# Side-chain changes in a nanobody designed against a dioxygenase LigB subunit

A surface built largely from loops, rich in proline, glycine and valine but dotted with charges, requires a binder to cover nonpolar patches while still finding partners for exposed backbone and charged groups. The site studied here, on the catalytic LigB subunit of an aromatic ring-opening dioxygenase from Pseudonocardiaceae, posed this problem for a 122-residue nanobody. All structures and binding outcomes came from prediction, and none was measured.

Target sequence: MIDRVALVPQPPLLVPELVPGVLRETSAVREAAEEAVRWLRGGAGTWLAVGPGDGESCGHYEPWRHGSFVGYGADVRVSLADRDGAVPGDAAADLPLPVLMTGWLRARAGVAEARVEVVDAGSAPEECARVGRRLGRCAERIGLLVLGDGSTRHGQRAPGGPDERAAGFDEMVAAALAEVDVEALGSLDTAEAAELGASGRAPWQVAAGMARSRAVGDAEDDRKWRGEMLYSGAPFGVGYHVAIWERV

Starting nanobody: QVQLQESGGGLVQAGGSLRLSCAASGSSLGIWLAGWYRQAPGKEREFVATIFNDGDTYYADSVKGRFTISRDNAKNTVYLQMNSLKPEDTAVYYCAVGLEGSGSGGLGFQYWGQGTQVTVSS

This is the structural model for those sequences.
């Protein structure tokens, strides 16, 4: 049973050791993400994360997985679960970013274990909704962590180069995340999200499908969700959103 | 396949200067983020300097006023001018870049060089 959702961005810039020169510019989004995941931990001692990937990186990642951010610049080691003893020298550097970020966030929140579903960033909205409905039928008490970035095209600094649609896209996403507007999230266009470099489209549509679903065997479940936006901005030309959803 | 080649390291007396270069090849994409990191023996890799595609720069406190990061977009090359060198600056220096338009949404550095040794004698 999922009663809490945290939706956070996944840039390596959140990890202080990787790009410490921009720590002041990232402090607001990092603090919001940390607040969201501490709140998520308060609802359940185990997480399921959903984040974007492509090709062979897609699939399910079990709690025994461990890795390192060494491919991003520093040997920051992470694991999806608490472990006795380190696994020296063989932490996987090639784990997908959502797996690495989940391990990092899990440890900072003090959550004992997490699992990660890496979904194809190009998955059709109907497929994302089906994945979300499957999660909504889960009877286990788990926190849902949703990883994804907005458009990479906010202005001249943007890594994707400027696109005037980026501002309107991320304004609509921010409003939908804040209000748990599952219809608006479900209507996000796959091609437009790809053109704008928004990696969060598929994970957000999974979350929307979950929020619509009914718990298995609860005939009187009139599930409603309350959302709260903790951060929305584009400090490096990439849209970052931090939100929390609570079932009420 | 993106490759980074650092050059310009070597042995220098305290108070001297060196200029490191890092040339990126193997991609038509431009550099949106570049930086220099260094690692002394037995220590963790530490940040030195970063430059964004709009020219904004950031420096570690230990190098401010002595080091200058710059870039030549036409050559896809990043430089580190190191002045007033101290024995504490002795390290392997690594170049790092993130490319424009790459598929990871502003993820920071994606590619790393092999490193170049800088040794500052007292």
């Amino acid at each position: 049973m999922i009663d809490r959702v945290a939706l956070v961005p996944q840039p390596p810039l959140l990890v202080p050791e990787l790009v410490p020169g921009v720590l002041r510019e990232t402090s607001a989004v990092r603090e919001a993400a940390e607040e969201a995941v501490r709140w998520l931990r308060g609802g359940a001692g185990t997480w399921l994360a959903v984040g974007p990937g492509d090709g062979e990186s897609c699939g399910h990642y079990e709690p025994w997985r461990h890795g390192s951010f060494v491919g991003y610049g520093a040997d920051v080691r992470v694991s999806l679960a608490d472990r006795d003893g380190a696994v020296p020298g063989d932490a996987a550097a090639d784990l997908p970013l959502p797996v690495l970020m989940t391990g990092w966030l899990r440890a900072r929140a003090g959550v004992a274990e997490a699992r990660v579903e890496v979904v194809d960033a190009g998955s059709a909205p109907e497929e994302c909704a089906r994945v979300g409905r499957r999660l909504g039928r889960c009877a286990e008490r788990i926190g849902l962590l949703v990883l994804g970035d907005g458009s990479t095209r906010h202005g001249q600094r943007a890594p994707g180069g400027p696109d005037e649609r980026a501002a309107g896209f991320d304004e609509m996403v921010a409003a939908a995340l804040a209000e748990v507007d599952v219809e608006a999230l479900g209507s996000l266009d796959t091609a437009e999200a790809a053109e704008l470099g928004a990696s969060g489209r598929a994970p957000w549509q999974v979350a929307a499908g979950m929020a619509r679903s009914r718990a298995v065997g609860d005939a009187e479940d009139d599930r409603k969700w309350r959302g709260e936006m903790l951060y929305s901005g584009a400090p490096f030309g990439v849209g970052y959103h931090v939100a929390i959803w609570e079932r009420v | 396949q993106v490759q980074l080649q650092e050059s310009g390291g070597g042995l220098v007396q305290a108070g001297g200067s060196l200029r490191l270069s890092c040339a990126a090849s193997g991609s038509s994409l431009g550099i949106w983020l570049a930086g220099w990191y260094r690692q002394a023996p037995g220590k963790e890799r530490e940040f030195v300097a970063t430059i964004f595609n709009d020219g904004d720069t950031y420096y570690a406190d230990s190098v401010k006023g002595r080091f200058t990061i710059s870039r030549d977009n036409a050559k896809n090359t990043v430089y580190l001018q190191m002045n007033s060198l101290k024995p504490e600056d002795t390290a392997v220096y690594y170049c790092a870049v993130g490319l424009e338009g790459s598929g990871s949404g502003g993820l920071g550095f994606q590619y790393w060089g092999q490193g170049t040794q800088v040794t500052v004698s007292s």

Residues were numbered sequentially along each chain, without an antibody numbering scheme. Each variant was made from the best design so far, called the template, and compared with it.

## 1. p.Gly101Trp

The mutation p.Gly101Trp, in CDR3, was predicted to be harmful. The glycine had formed a backbone-to-backbone hydrogen bond with target Pro159, whereas the variant could not be placed reliably on the target. Tryptophan adds bulk and restricts the backbone, which this template's loop may not have accommodated. The starting design was kept.

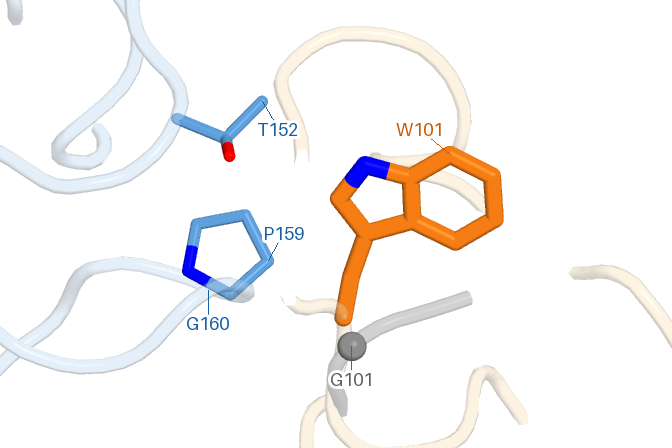
The p.Gly101Trp variant laid onto the template's pose, with the old side chain gray, the new one orange, and target Thr152, Pro159 and Gly160 blue. Each close-up shows one of several predicted models, with close polar atoms joined by dashes; a bond that most other predictions lack is treated as absent in the text.

## 2. p.Trp32Leu and p.Gly106Leu

Combining p.Trp32Leu in CDR1 with p.Gly106Leu in CDR3 gave a variant inferior by the score. Binder Trp32 had rested against target Pro159, while Gly106 of the binder had grazed target Pro11, Leu13, Pro159, Val238 and Tyr240. No dependable binding mode emerged for the variant. A glycine so closely surrounded may have left little room for leucine, although the mutations were not tested separately. Both were discarded.

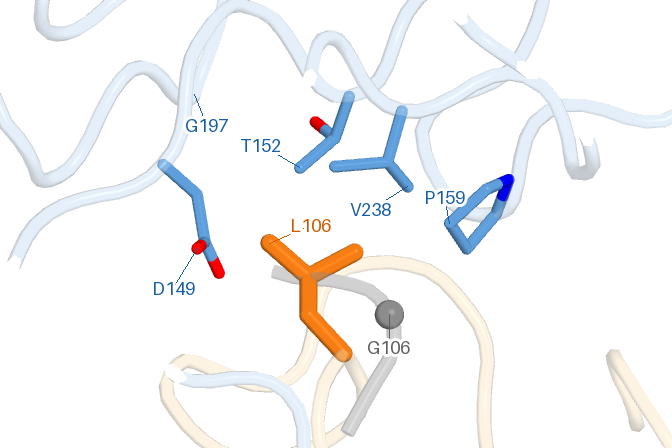
The p.Gly106Leu mutation, overlaid on the template's pose, with target Asp149, Thr152, Pro159, Gly197 and Val238.

## 3. p.Gly105Leu and p.Gly106Leu

The predicted effect of p.Gly105Leu with p.Gly106Leu was negative, leaving the template unchanged. Like its CDR3 neighbor, Gly105 had made only light contact, in its case with target Asp149, Thr152, Val238 and Tyr240. With both leucines present, the nanobody's position became uncertain. Crowding, lost loop flexibility or a nonpolar group beside the target's aspartate could each have contributed.

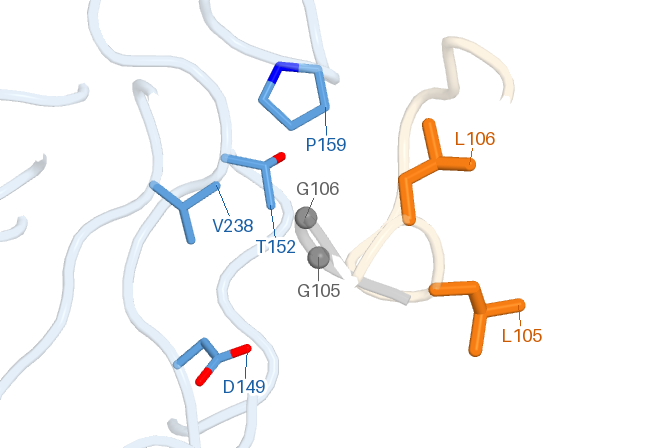
The p.Gly105Leu and p.Gly106Leu mutations, overlaid on the template's pose, with target Asp149, Thr152, Pro159 and Val238.

## 4. p.Phe52Met

In CDR2, p.Phe52Met was inferior by the score and was dropped. The phenylalanine had lain against target Val22, Arg157 and Phe236, but the methionine variant yielded no trustworthy complex. Methionine is also hydrophobic, so the loss suggested that the rigid, flat shape of the ring mattered here.

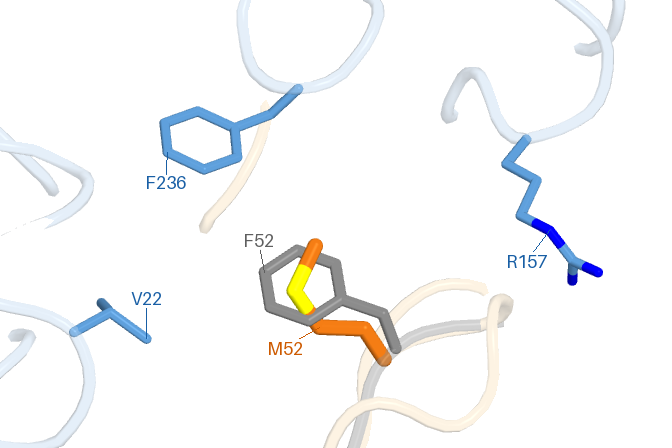
The p.Phe52Met mutation beside target Val22, Arg157 and Phe236.

## 5. p.Gly30Ser and p.Trp32Ala

The CDR1 pair p.Gly30Ser and p.Trp32Ala was far superior by the score. Binder Gly30 had lacked a consistent contact, and the serine just reached target Pro159. Alanine at position 32 still sat against that proline, as tryptophan had.

Elsewhere, binder Asn53 gained a hydrogen bond to the backbone of target Ala158, and binder Asp54 and Asp56 settled against target Gln156 and Arg157, respectively. Hydrogen bonds from binder Tyr58 to target Glu25 and from binder Gly101 to target Pro159 were lost. Removing the bulky indole may have let CDR2 sit closer to the target loop, but neither mutation could be credited alone. This variant became the template.

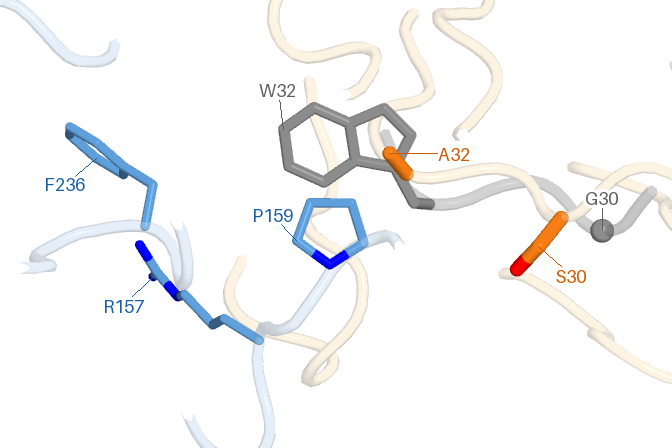
The p.Gly30Ser and p.Trp32Ala mutations with target Arg157, Pro159 and Phe236.

## 6. p.Ala32Tyr and p.Ser104Tyr

Together, p.Ala32Tyr in CDR1 and p.Ser104Tyr in CDR3 were predicted to be very harmful. The alanine had contacted target Pro159, and the serine had hydrogen-bonded to target Asp149. The variant had no well-defined placement. Tyrosine holds its hydroxyl much farther out than serine does, and either new ring might have crowded the interface. Neither was retained.

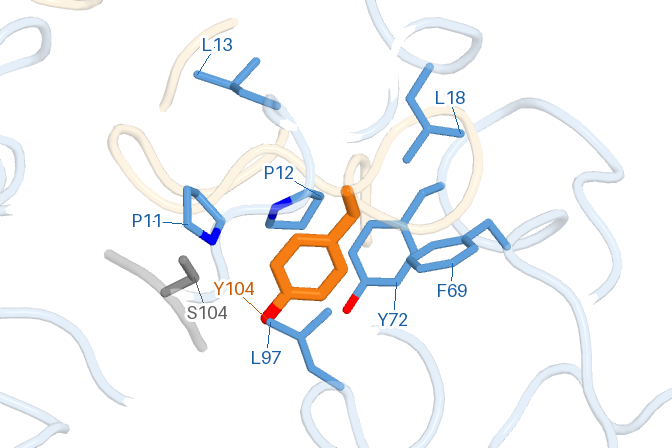
The p.Ser104Tyr mutation, overlaid on the template's pose, with target residues including Pro12, Leu13, Leu18 and Tyr72.

## 7. p.Glu100Thr and p.Gly105Thr

The CDR3 variant carrying p.Glu100Thr and p.Gly105Thr was far inferior by the score and was set aside. The glutamate had leaned on target Pro159 and Gly160, and the glycine had brushed target Thr152 and Pro159. The new model was too uncertain to assign contacts. Threonine branches close to the backbone and could have distorted the loop at either position.

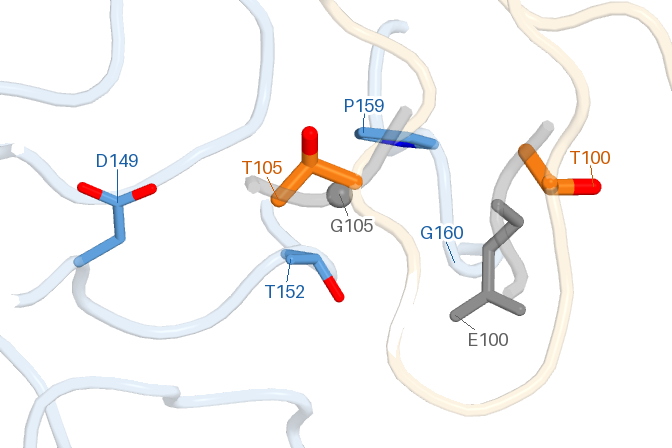
The p.Glu100Thr and p.Gly105Thr mutations with target Asp149, Thr152, Pro159 and Gly160.

## 8. p.Gly101Trp

On the template containing Ser30 and Ala32, p.Gly101Trp had a strongly negative predicted effect. The glycine no longer had a stable target contact, yet replacing it again left the complex unresolved. The loss of a direct contact therefore did not explain the result, and the template stood.

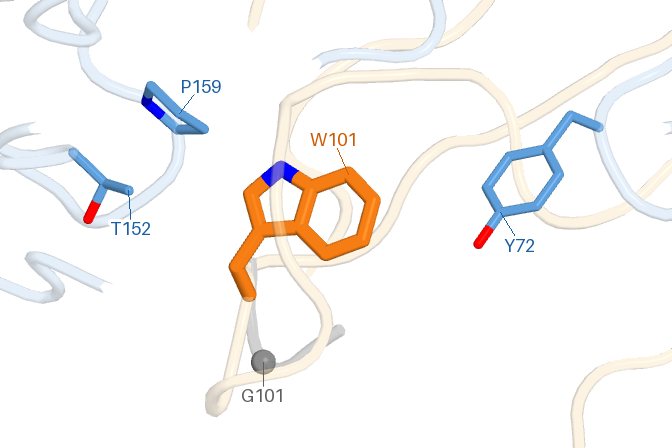
The p.Gly101Trp mutation with target Tyr72, Thr152 and Pro159.

## 9. p.Asp56Tyr

The CDR2 mutation p.Asp56Tyr was predicted to be harmless, with about the same standing as the template. Aspartate had both pressed against target Arg157 and formed a salt bridge with it. Tyrosine kept the packing without the charge pairing, and binder Asp54 lost its contact with target Gln156. The salt bridge from position 56 thus appeared dispensable, perhaps because binder Asp54 also paired with the arginine. Offering no gain, the mutation was not adopted.

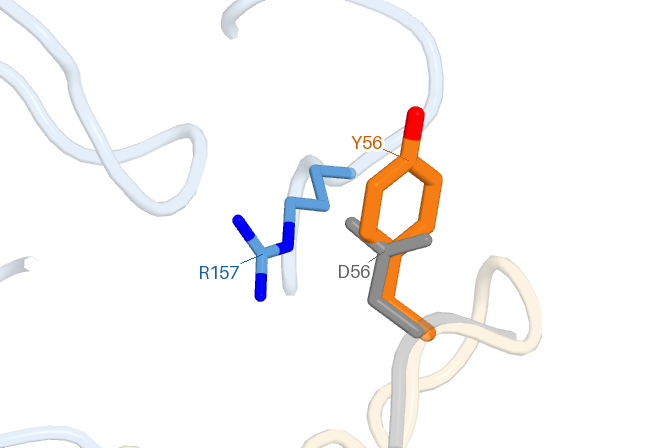
The p.Asp56Tyr mutation beside target Arg157.

## 10. p.Phe109Ile

By the score, p.Phe109Ile in CDR3 was far inferior to the template, which was kept. Phenylalanine had covered target Val19, whereas the isoleucine variant found no convincing orientation. The shorter, branched side chain may have lacked the reach or breadth to maintain this nonpolar contact.

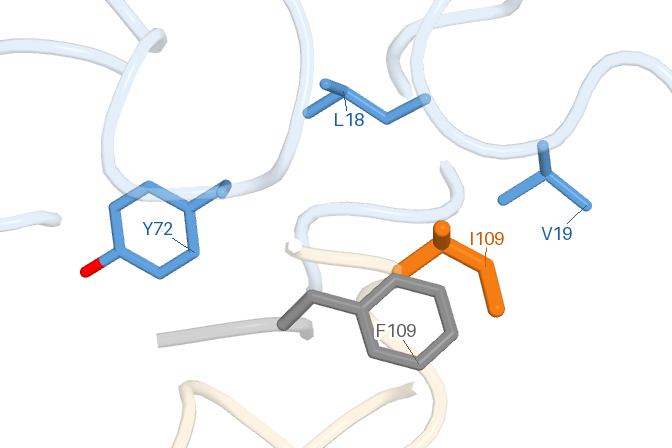
The p.Phe109Ile mutation with target Leu18, Val19 and Tyr72.

## 11. p.Phe52Trp and p.Leu107Phe

Pairing p.Phe52Trp in CDR2 with p.Leu107Phe in CDR3 was predicted to be severely harmful. Binder Phe52 had met target Val22, Arg157 and Phe236, while binder Leu107 had nestled among target Leu13, Pro159, Phe236 and Val238. No reliable interface remained. Both mutations enlarged side chains that were already well surrounded, so overpacking at either site was plausible. Neither was carried forward.

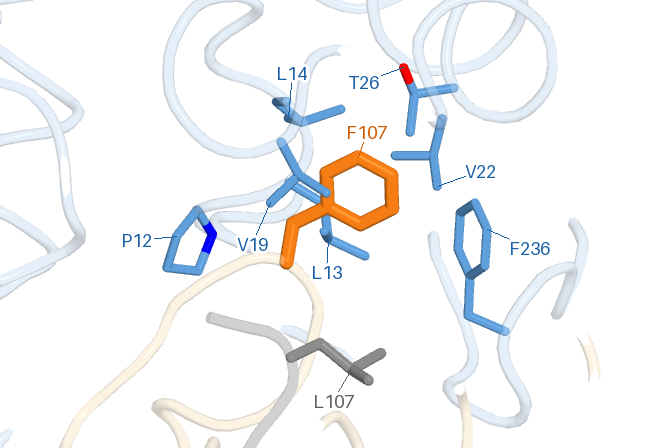
The p.Leu107Phe mutation, overlaid on the template's pose, with target residues including Leu13, Val19, Val22 and Phe236.

## 12. p.Gly108Thr and p.Phe109Leu

For p.Gly108Thr with p.Phe109Leu, both in CDR3, the predicted effect was sharply negative. The glycine had skimmed target Pro12 and Tyr72, and the phenylalanine had rested on target Val19. The variant could not be positioned with confidence and was discarded. As in variant 10, an aliphatic residue may have been a poor substitute for the ring, although the threonine could also have been responsible.

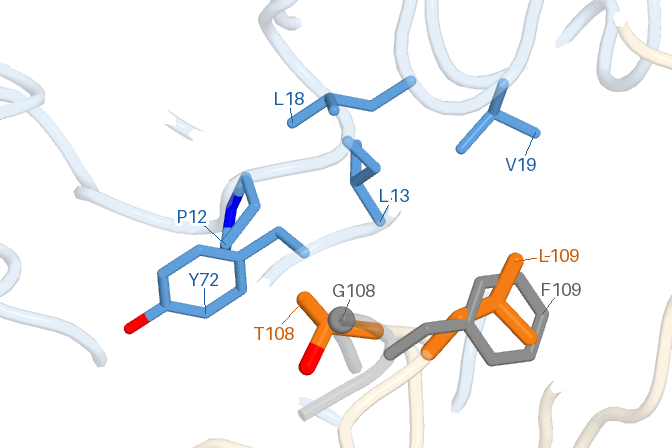
The p.Gly108Thr and p.Phe109Leu mutations with target Pro12, Leu13, Leu18, Val19 and Tyr72.

## 13. p.Ser30Thr

The CDR1 mutation p.Ser30Thr was predicted to be helpful and entered the template. Threonine kept the hydroxyl and added a methyl group, but both residues made only glancing contact with target Pro159. The contacts did not explain the gain.

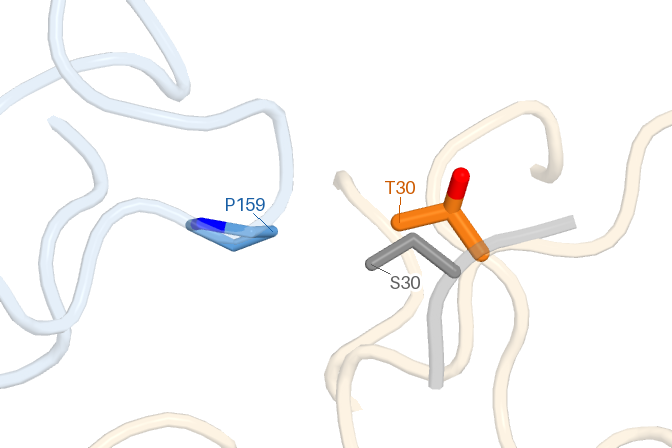
The p.Ser30Thr mutation beside target Pro159.

## 14. p.Asp56Ser and p.Gly101Trp

With p.Asp56Ser in CDR2 and p.Gly101Trp in CDR3, the variant was superior by the score, and both mutations were kept. Serine replaced the aspartate's packing and salt bridge at target Arg157 with a hydrogen bond. Where glycine had made no lasting contact, tryptophan lay against target Thr152, Pro159 and Val238.

The backbone of binder Gly105 gained a hydrogen bond to target Gln10, and binder Leu107 gained a backbone-to-backbone bond with target Leu13. Binder Glu100 and Leu107 ceased to pack against target Pro159, as did binder Thr50 against target Val19.

The indole apparently took over coverage of the proline as CDR3 shifted. Because the same mutation had been unfavorable in variants 1 and 8, its accommodation probably depended on binder Ser56, Thr30 or both. The improvement could be assigned only to the pair of mutations on this template.

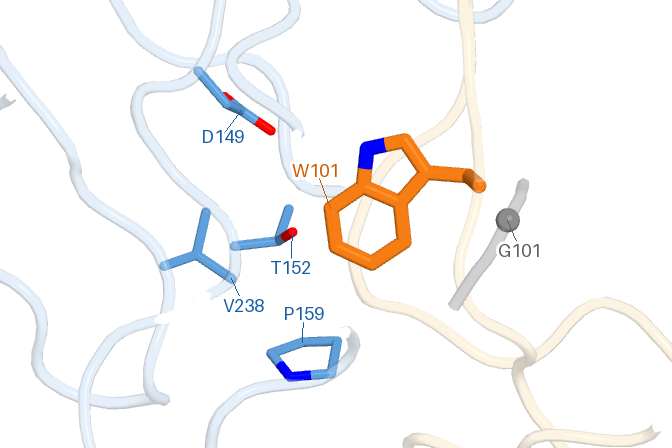
The p.Gly101Trp mutation with target Asp149, Thr152, Pro159 and Val238.

## The resulting design and the target's preferences

Variant 14 was the best design overall, far superior to the start by the score, and its interface was predicted with confidence. It carried p.Gly30Thr, p.Trp32Ala, p.Asp56Ser and p.Gly101Trp.

Final nanobody: QVQLQESGGGLVQAGGSLRLSCAASGSSLTIALAGWYRQAPGKEREFVATIFNDGSTYYADSVKGRFTISRDNAKNTVYLQMNSLKPEDTAVYYCAVGLEWSGSGGLGFQYWGQGTQVTVSS

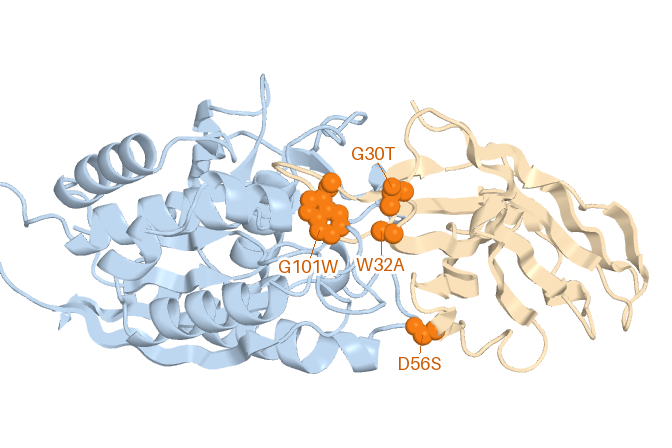
The final complex, with the target pale blue, the binder pale orange and the side chains that differ from the start as orange spheres.

The predictions favored closely fitted hydrophobic side chains: binder Phe52 against target Val22 and Phe236, binder Leu107 against target Leu13 and Phe236, and binder Phe109 against target Val19. Framework residues Tyr37, Phe47 and Trp112 extended the modelled interface over target residues 18–21 and 71–73, but were never varied.

Around target Arg157, the models favored a polar CDR2, with a salt bridge from binder Asp54 and hydrogen bonds from binder Ser56 and Tyr58, while binder Asn53 engaged the adjacent backbone. Binder position 56 did not need a charge. Near target Pro159, the preferred binder combined threonine at 30, alanine at 32 and tryptophan at 101, the last favored only alongside Thr30 and Ser56.

The predictions argued most directly against methionine at binder position 52 and isoleucine at 109. They also disfavored every variant that enlarged a binder residue from Ser104 through Gly108, although those mutations all came in pairs. They pointed to keeping this stretch of CDR3 compact and rich in glycine, with its backbone free to approach the target.